A binder for this site on an AcrR family transcriptional regulator from Actinomycetes faced a mixed surface. Nonpolar side chains lay among polar ones and exposed backbone groups, across helices and loops. The chemical problem was to cover the greasy patches while compensating polar groups for the water they would lose.

Target sequence: MPRVGLTRDRVVEEAAAMVAELGLAQLTLAGLAGRLGVKQPSLYKHIASIAELRRGVAILALDDLGGTLLRAAAGRSGADAVVGMSRAYRDWALENPALYEASQLMPTAGDDEHEAATLAVVETVANVLAAYGLDGDDSVDAIRAFRSMLHGFVTFEAMGSFAMSADVNRSFERMVHGFTIALAQWKTPS

Starting minibinder, 91 residues: GDAELARQMRELKIEFAQVQKEYMAWDEKKSAEAKALLAAGGKDEEAEEKLFGAIEEVEALIQELAYLMFTSDDPDEIREALRKVREAMAR

Co-folded model of the target and the binder:
């Protein structure tokens, strides 16, 4: 009978599946061990703590989000790329609410792997925004604006906060369109 | 009425977030103890059983609390679950 050994990658992948099904707060080592068909002490060969497990899930979530944004921008430029990327971000967050929560966990200082995963997403956004001639602090400001508007929108939408009768999809499209207009005039006049 | 229940549930969500932080700190300490015992090669079976028993108890209680935060509209039920988690961690 073939045996598949338990690896850190397998443990983290199953943890991400557990989070996607049950939520981040439901992640426990006992529950994970049950899903993997092992005893809980076995997991300590591969992970140090619940915090390390949550970090591993965060990295997988960031990789998935980053890949989604990259595919949405591929073959597009300027406003088309921004709109496509914004729609993909919203769709991913709404389809993956628990993994979206995990993707927003802050890296611990000095955690190169978690920081690199975060930066890879930022770089994807920065490459799209470079079409507007942005660099340095102008680029940083635009990336912060992009992330903040999308995070705010998807968080409010997921909470059911949009109670007024106006079409939420239309509001989203107007927000993103307005941002592309702002990008065209982003640089501070001198 | 509905306004009072909503207020109590908001307060309990704040307390739940605090208990989660306490649990993460507790779990970090217990995980370090677990790794040290396992590295010693199982020479103290009684200590291992006691430690992993404590971990499993707290994990079951935190999981129940998280479930009730999602499913319950009874503030007293949630308060009792919060108390049980803290009490178990304090042992």

All structures and effects on binding described here came from computational prediction, not from experiment. The binder met the target with its first two helices, and each round applied one edit to the current lead, the best design up to that point.

## Round 1: E56Q

Binder E56, on helix 2, only grazed the target's Q40. If E56Q was made, the prediction went, the binder would bind better. The glutamine formed a hydrogen bond with Q40, perhaps because an amide can both donate and accept, whereas a carboxylate only accepts. This variant became the current lead.

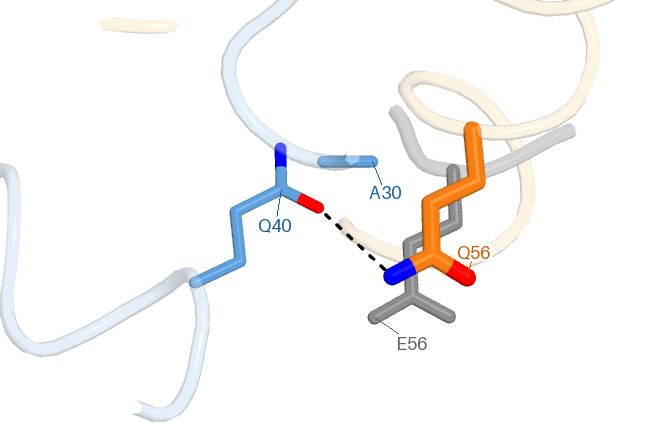
E56Q beside target A30 and Q40, with the old side chain gray, the new one orange and target residues blue. Dashes in these pictures mark polar contacts in a single prediction; the text goes by what most predictions agree on, which may be fewer bonds.

## Round 2: S31Y

On helix 1, binder S31 rested against target Y44 and S49 and hydrogen-bonded to the backbone of A48. S31Y greatly weakened predicted affinity and was dropped. No reliable binding geometry emerged, suggesting that a ring could not fit where the small serine sat.

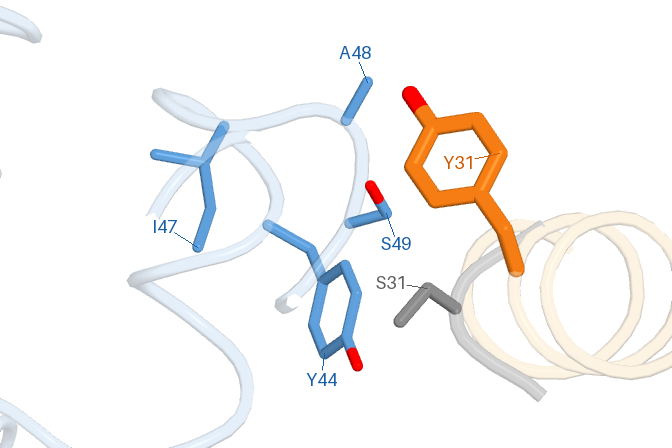
S31Y with target Y44, I47, A48 and S49.

## Round 3: F16K

Binder F16, on helix 1, made only glancing contact with target A25. F16K seemed to diminish computed affinity and was not kept. The lysine found no stable partner, and binder A66 lost its contact with A25. The phenylalanine may have supported the packing around it.

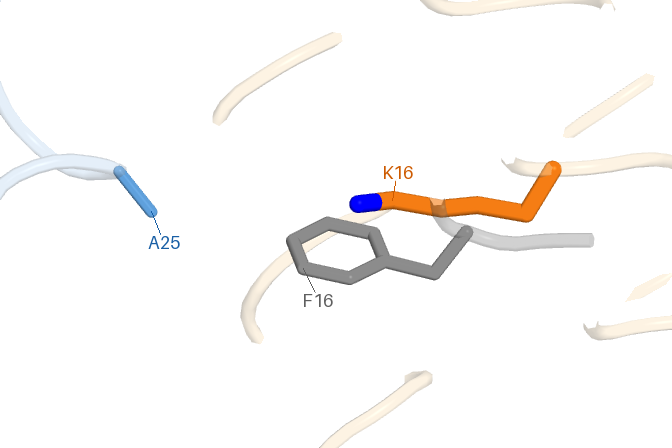
F16K near target A25.

## Round 4: E59H

Binder E59, on helix 2, lay against target T28 and L29 and hydrogen-bonded to the backbone of L29 and A30. In terms of predicted binding, E59H made the design far inferior to the current lead. The variant could not be placed with confidence. Histidine probably could not reproduce a carboxylate's hold on neighboring backbone NH groups.

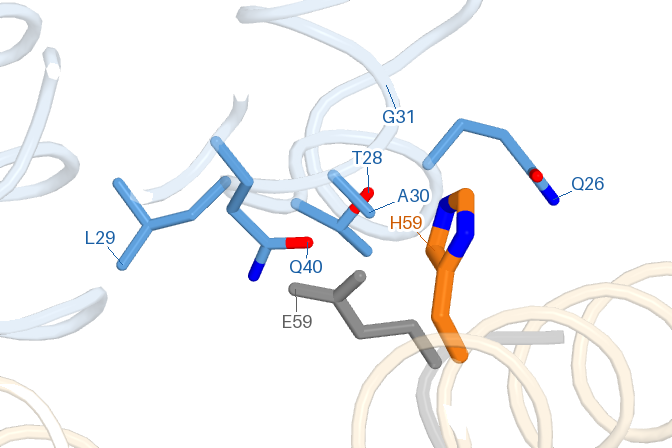
E59H with target T28, L29, A30 and Q40.

## Round 5: S31W

This edit put tryptophan in place of the binder serine that touched target Y44, S49 and the A48 backbone. Following S31W, modelled binding was sharply reduced, and serine stayed. As with tyrosine, there was no dependable complex, again pointing to a shortage of room.

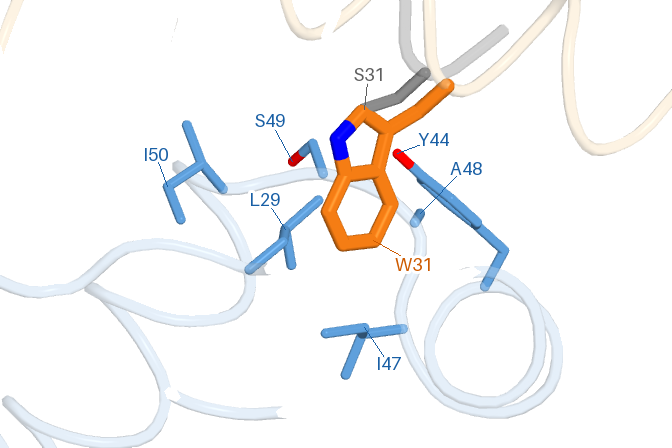
S31W amid target Y44, A48, S49 and I50.

## Round 6: A66L

The methyl group of binder A66, on helix 2, sat against target A25. With A66L, the binder was expected to bind much worse, so the edit was discarded. Its placement became uncertain, plausibly because the longer, branched leucine prevented the helix from approaching closely.

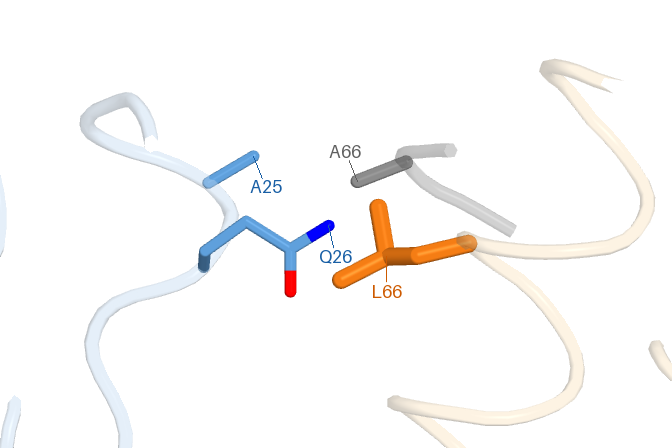
A66L beside target A25 and Q26.

## Round 7: F52W

Binder F52, on helix 2, nestled against target P41 and Y44. F52W severely weakened predicted affinity and was rejected. No trustworthy arrangement remained to inspect. Although the edit preserved aromatic character, the larger indole may have been the wrong shape for this patch.

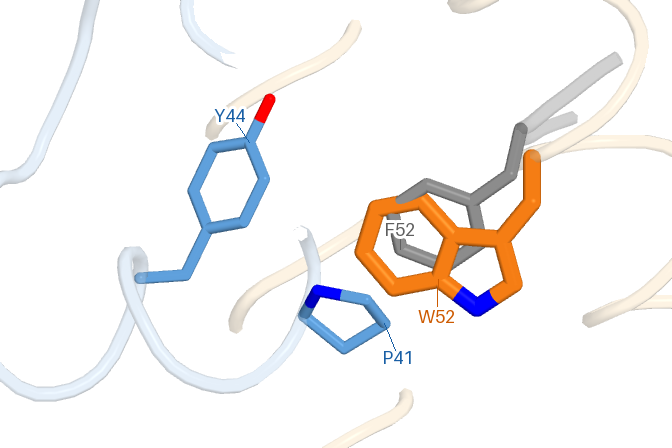
F52W with target P41 and Y44.

## Round 8: F52L

The same binder phenylalanine, spanning target P41 and Y44, was exchanged for a smaller hydrophobe. F52L appeared to lower computed affinity, and the current lead stood. Leucine still touched P41 but lost Y44, suggesting that the flat phenyl ring supplied the reach to cover both.

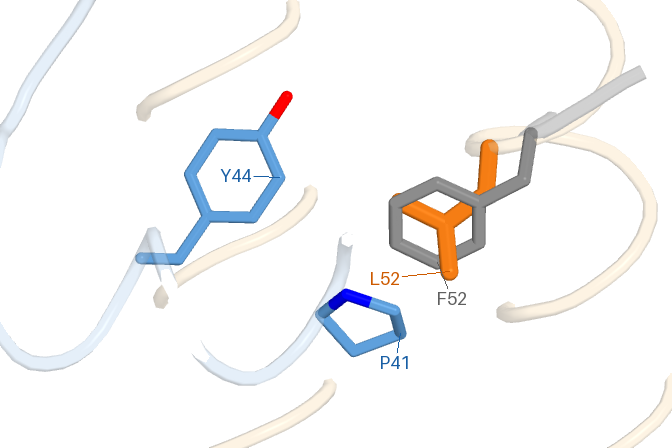
F52L with target P41 and Y44.

## Round 9: K35R

Binder K35, on helix 1, leaned on target Y44. For binding the target, K35R was predicted to be superior to the current lead, and it was carried forward.

Arginine kept the Y44 contact, reached target A48 and hydrogen-bonded to its backbone. Its broad guanidinium group likely suited the carbonyl there. Changes elsewhere may also have mattered: binder E28 gained a hydrogen bond to target S49, while binder S31 lost contact with Y44 and binder Q63 lost a backbone hydrogen bond with target Q26.

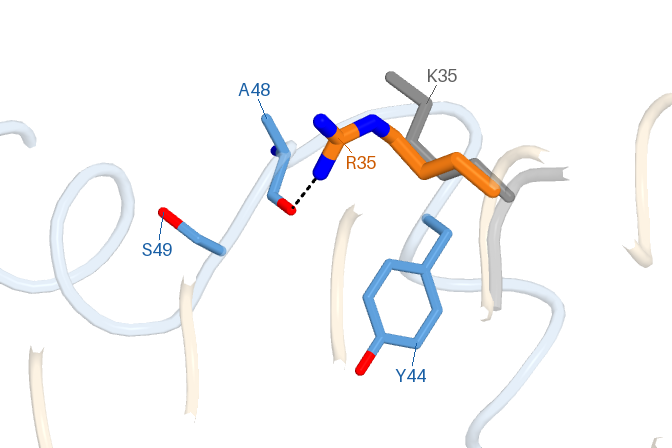
K35R alongside target Y44, A48 and S49.

## Round 10: Q56L

Binder Q56 was hydrogen-bonded to target Q40. Following Q56L, predicted binding was reduced, so glutamine was retained. Leucine merely brushed target A30 and Q40. As in the comparison with glutamate, the advantage seemed to lie in the amide's hydrogen bond, which similar bulk could not replace.

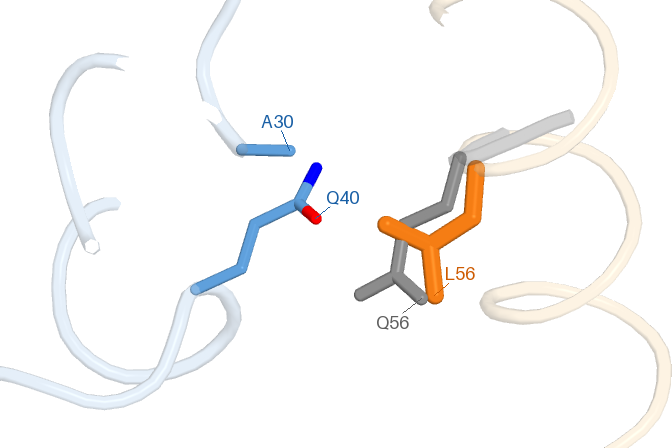
Q56L beside target A30 and Q40.

## Round 11: E59F

In the current lead, binder E59 touched target T28 and L29 and hydrogen-bonded to Q40 and the backbone of L29 and A30. If E59F was made, binding was expected to be far worse, and the edit was set aside. No convincing complex formed in the prediction. A phenyl ring would presumably crowd those polar groups while offering them no partner.

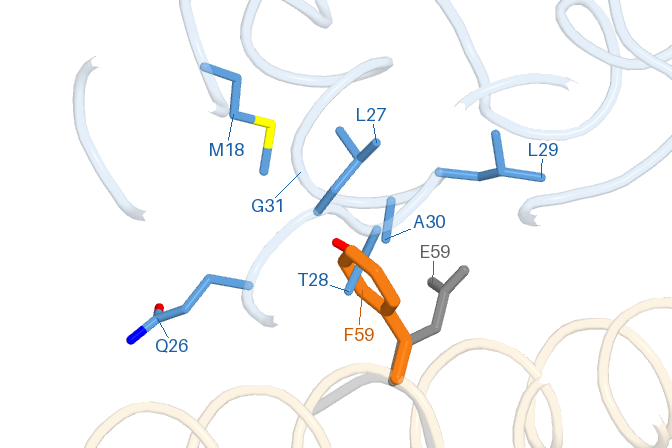
E59F laid onto the earlier design's pose, near target Q26, T28, L29 and A30.

## Round 12: F70Q

Binder F70, on helix 2, had no consistent contact with the target. F70Q improved predicted affinity and joined the current lead. Glutamine hydrogen-bonded to target Q26 and the backbone of L22. The amide apparently made use of polar groups that the ring could not engage.

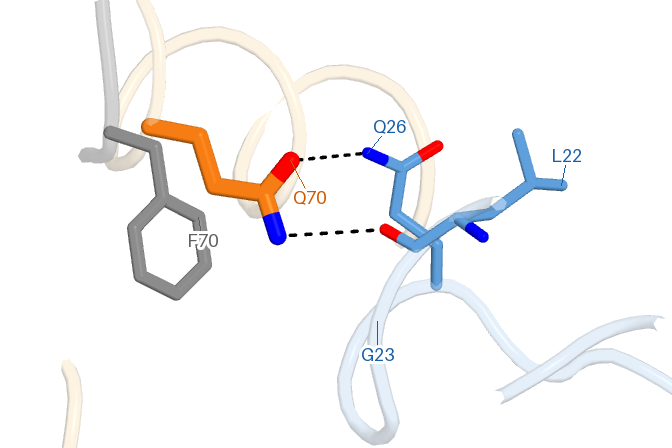
F70Q with target L22, G23 and Q26.

## Round 13: A34L

Binder A34, on helix 1, lay against target Y44. A34L seemed to diminish modelled affinity greatly and was dropped. Leucine still touched Y44, but binder F52 traded Y44 for target Q40, and binder Q56 lost its hydrogen bond to Q40. The added bulk probably disturbed the fit of the neighboring helix.

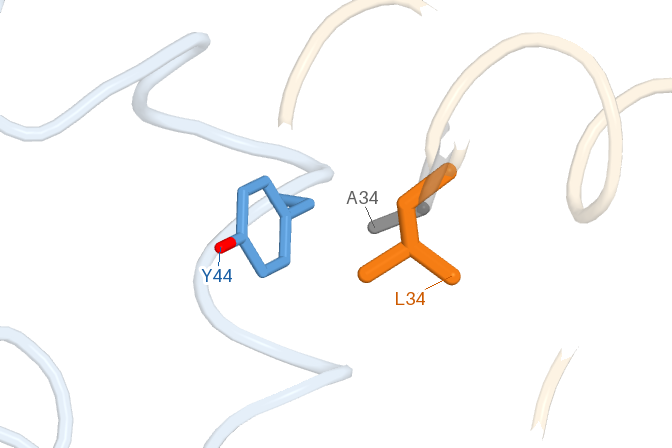
A34L next to target Y44.

## Round 14: F52K

This edit placed a charge where the binder's phenyl ring met target P41 and Y44. In computed binding, F52K left the design far inferior to the current lead. Its position on the target was unresolved. A flexible, charged lysine was likely a poor cover for those ring surfaces.

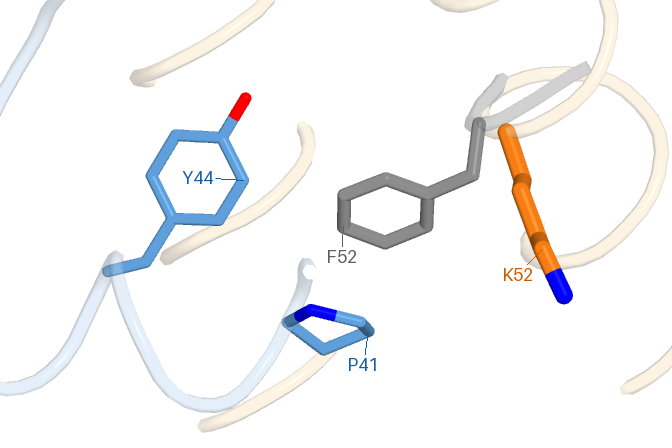
F52K with target P41 and Y44.

## Round 15: E59K

Here the charge was reversed at binder E59, the hydrogen-bond partner of target Q40 and the L29 and A30 backbone. Following E59K, predicted binding fell steeply, and glutamate stayed. No reliable contacts could be read. Lysine's ammonium group cannot accept hydrogen bonds, so it probably left the backbone NH groups unsatisfied.

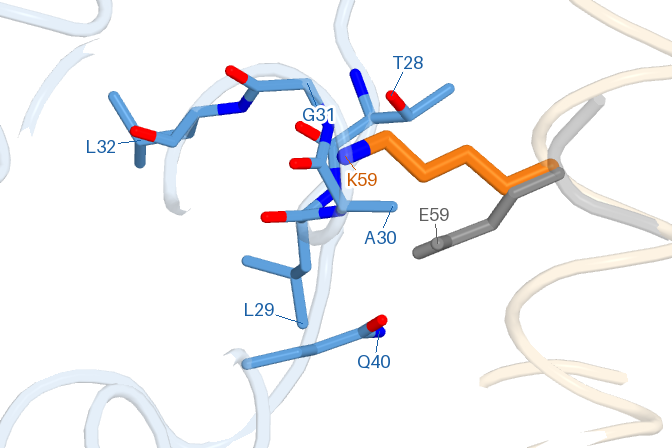
E59K laid onto the earlier design's pose, near target T28, L29, A30 and Q40.

## Round 16: S31F

Binder S31 now rested only on target S49. With S31F, the binder was predicted to bind much worse, leaving the current lead unchanged. As with tyrosine and tryptophan, no well-defined complex emerged, and bulk was the likeliest common cause.

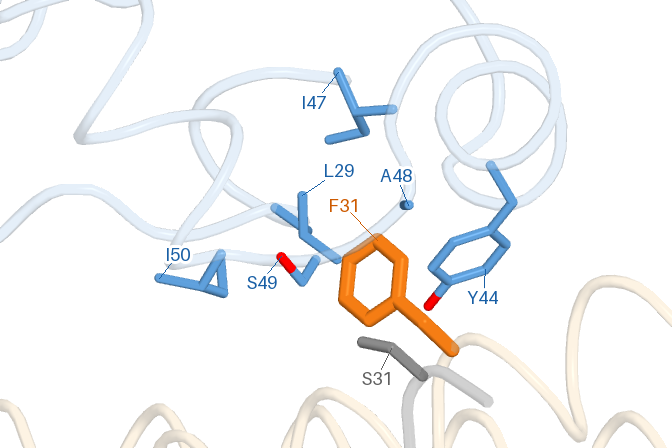
S31F amid target Y44, A48, S49 and I50.

## What the predictions favored

The best design carried K35R/E56Q/F70Q. Its interface was confidently modelled, and its predicted binding was far better than that of the start.

Final sequence: GDAELARQMRELKIEFAQVQKEYMAWDEKKSAEARALLAAGGKDEEAEEKLFGAIQEVEALIQELAYLMQTSDDPDEIREALRKVREAMAR

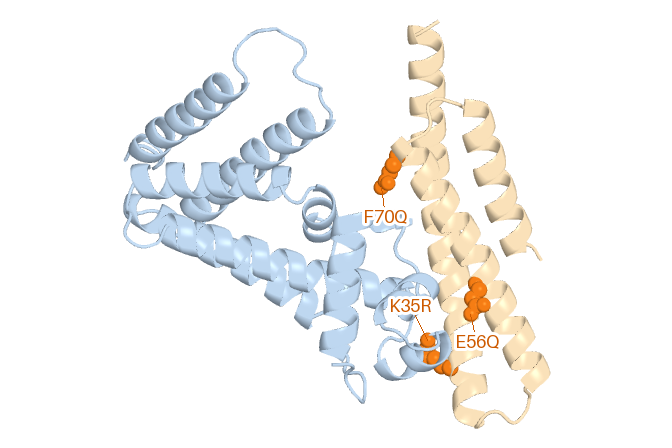
The whole final complex, with the target pale blue, the binder pale orange and the side chains of K35R/E56Q/F70Q as orange spheres.

The predictions favored a binder with glutamate at 59, facing the backbone of target L29 and A30, and phenylalanine at 52, covering target P41 and Y44. Binder L38 shared that patch, while binder Y23, M24 and D27 gathered around target I50, though none of these four was varied.

Around this core, they preferred side chains able to reach hydrogen-bond partners: arginine at 35 for the target's A48 backbone, glutamine at 56 for its Q40, and glutamine at 70 for its Q26 and L22 backbone. Small residues fared best at binder S31, A34 and A66. The edits to avoid were adding bulk at those close contacts, giving up the carboxylate at 59, resizing or charging the side chain at 52, and replacing the binder's F16 with lysine.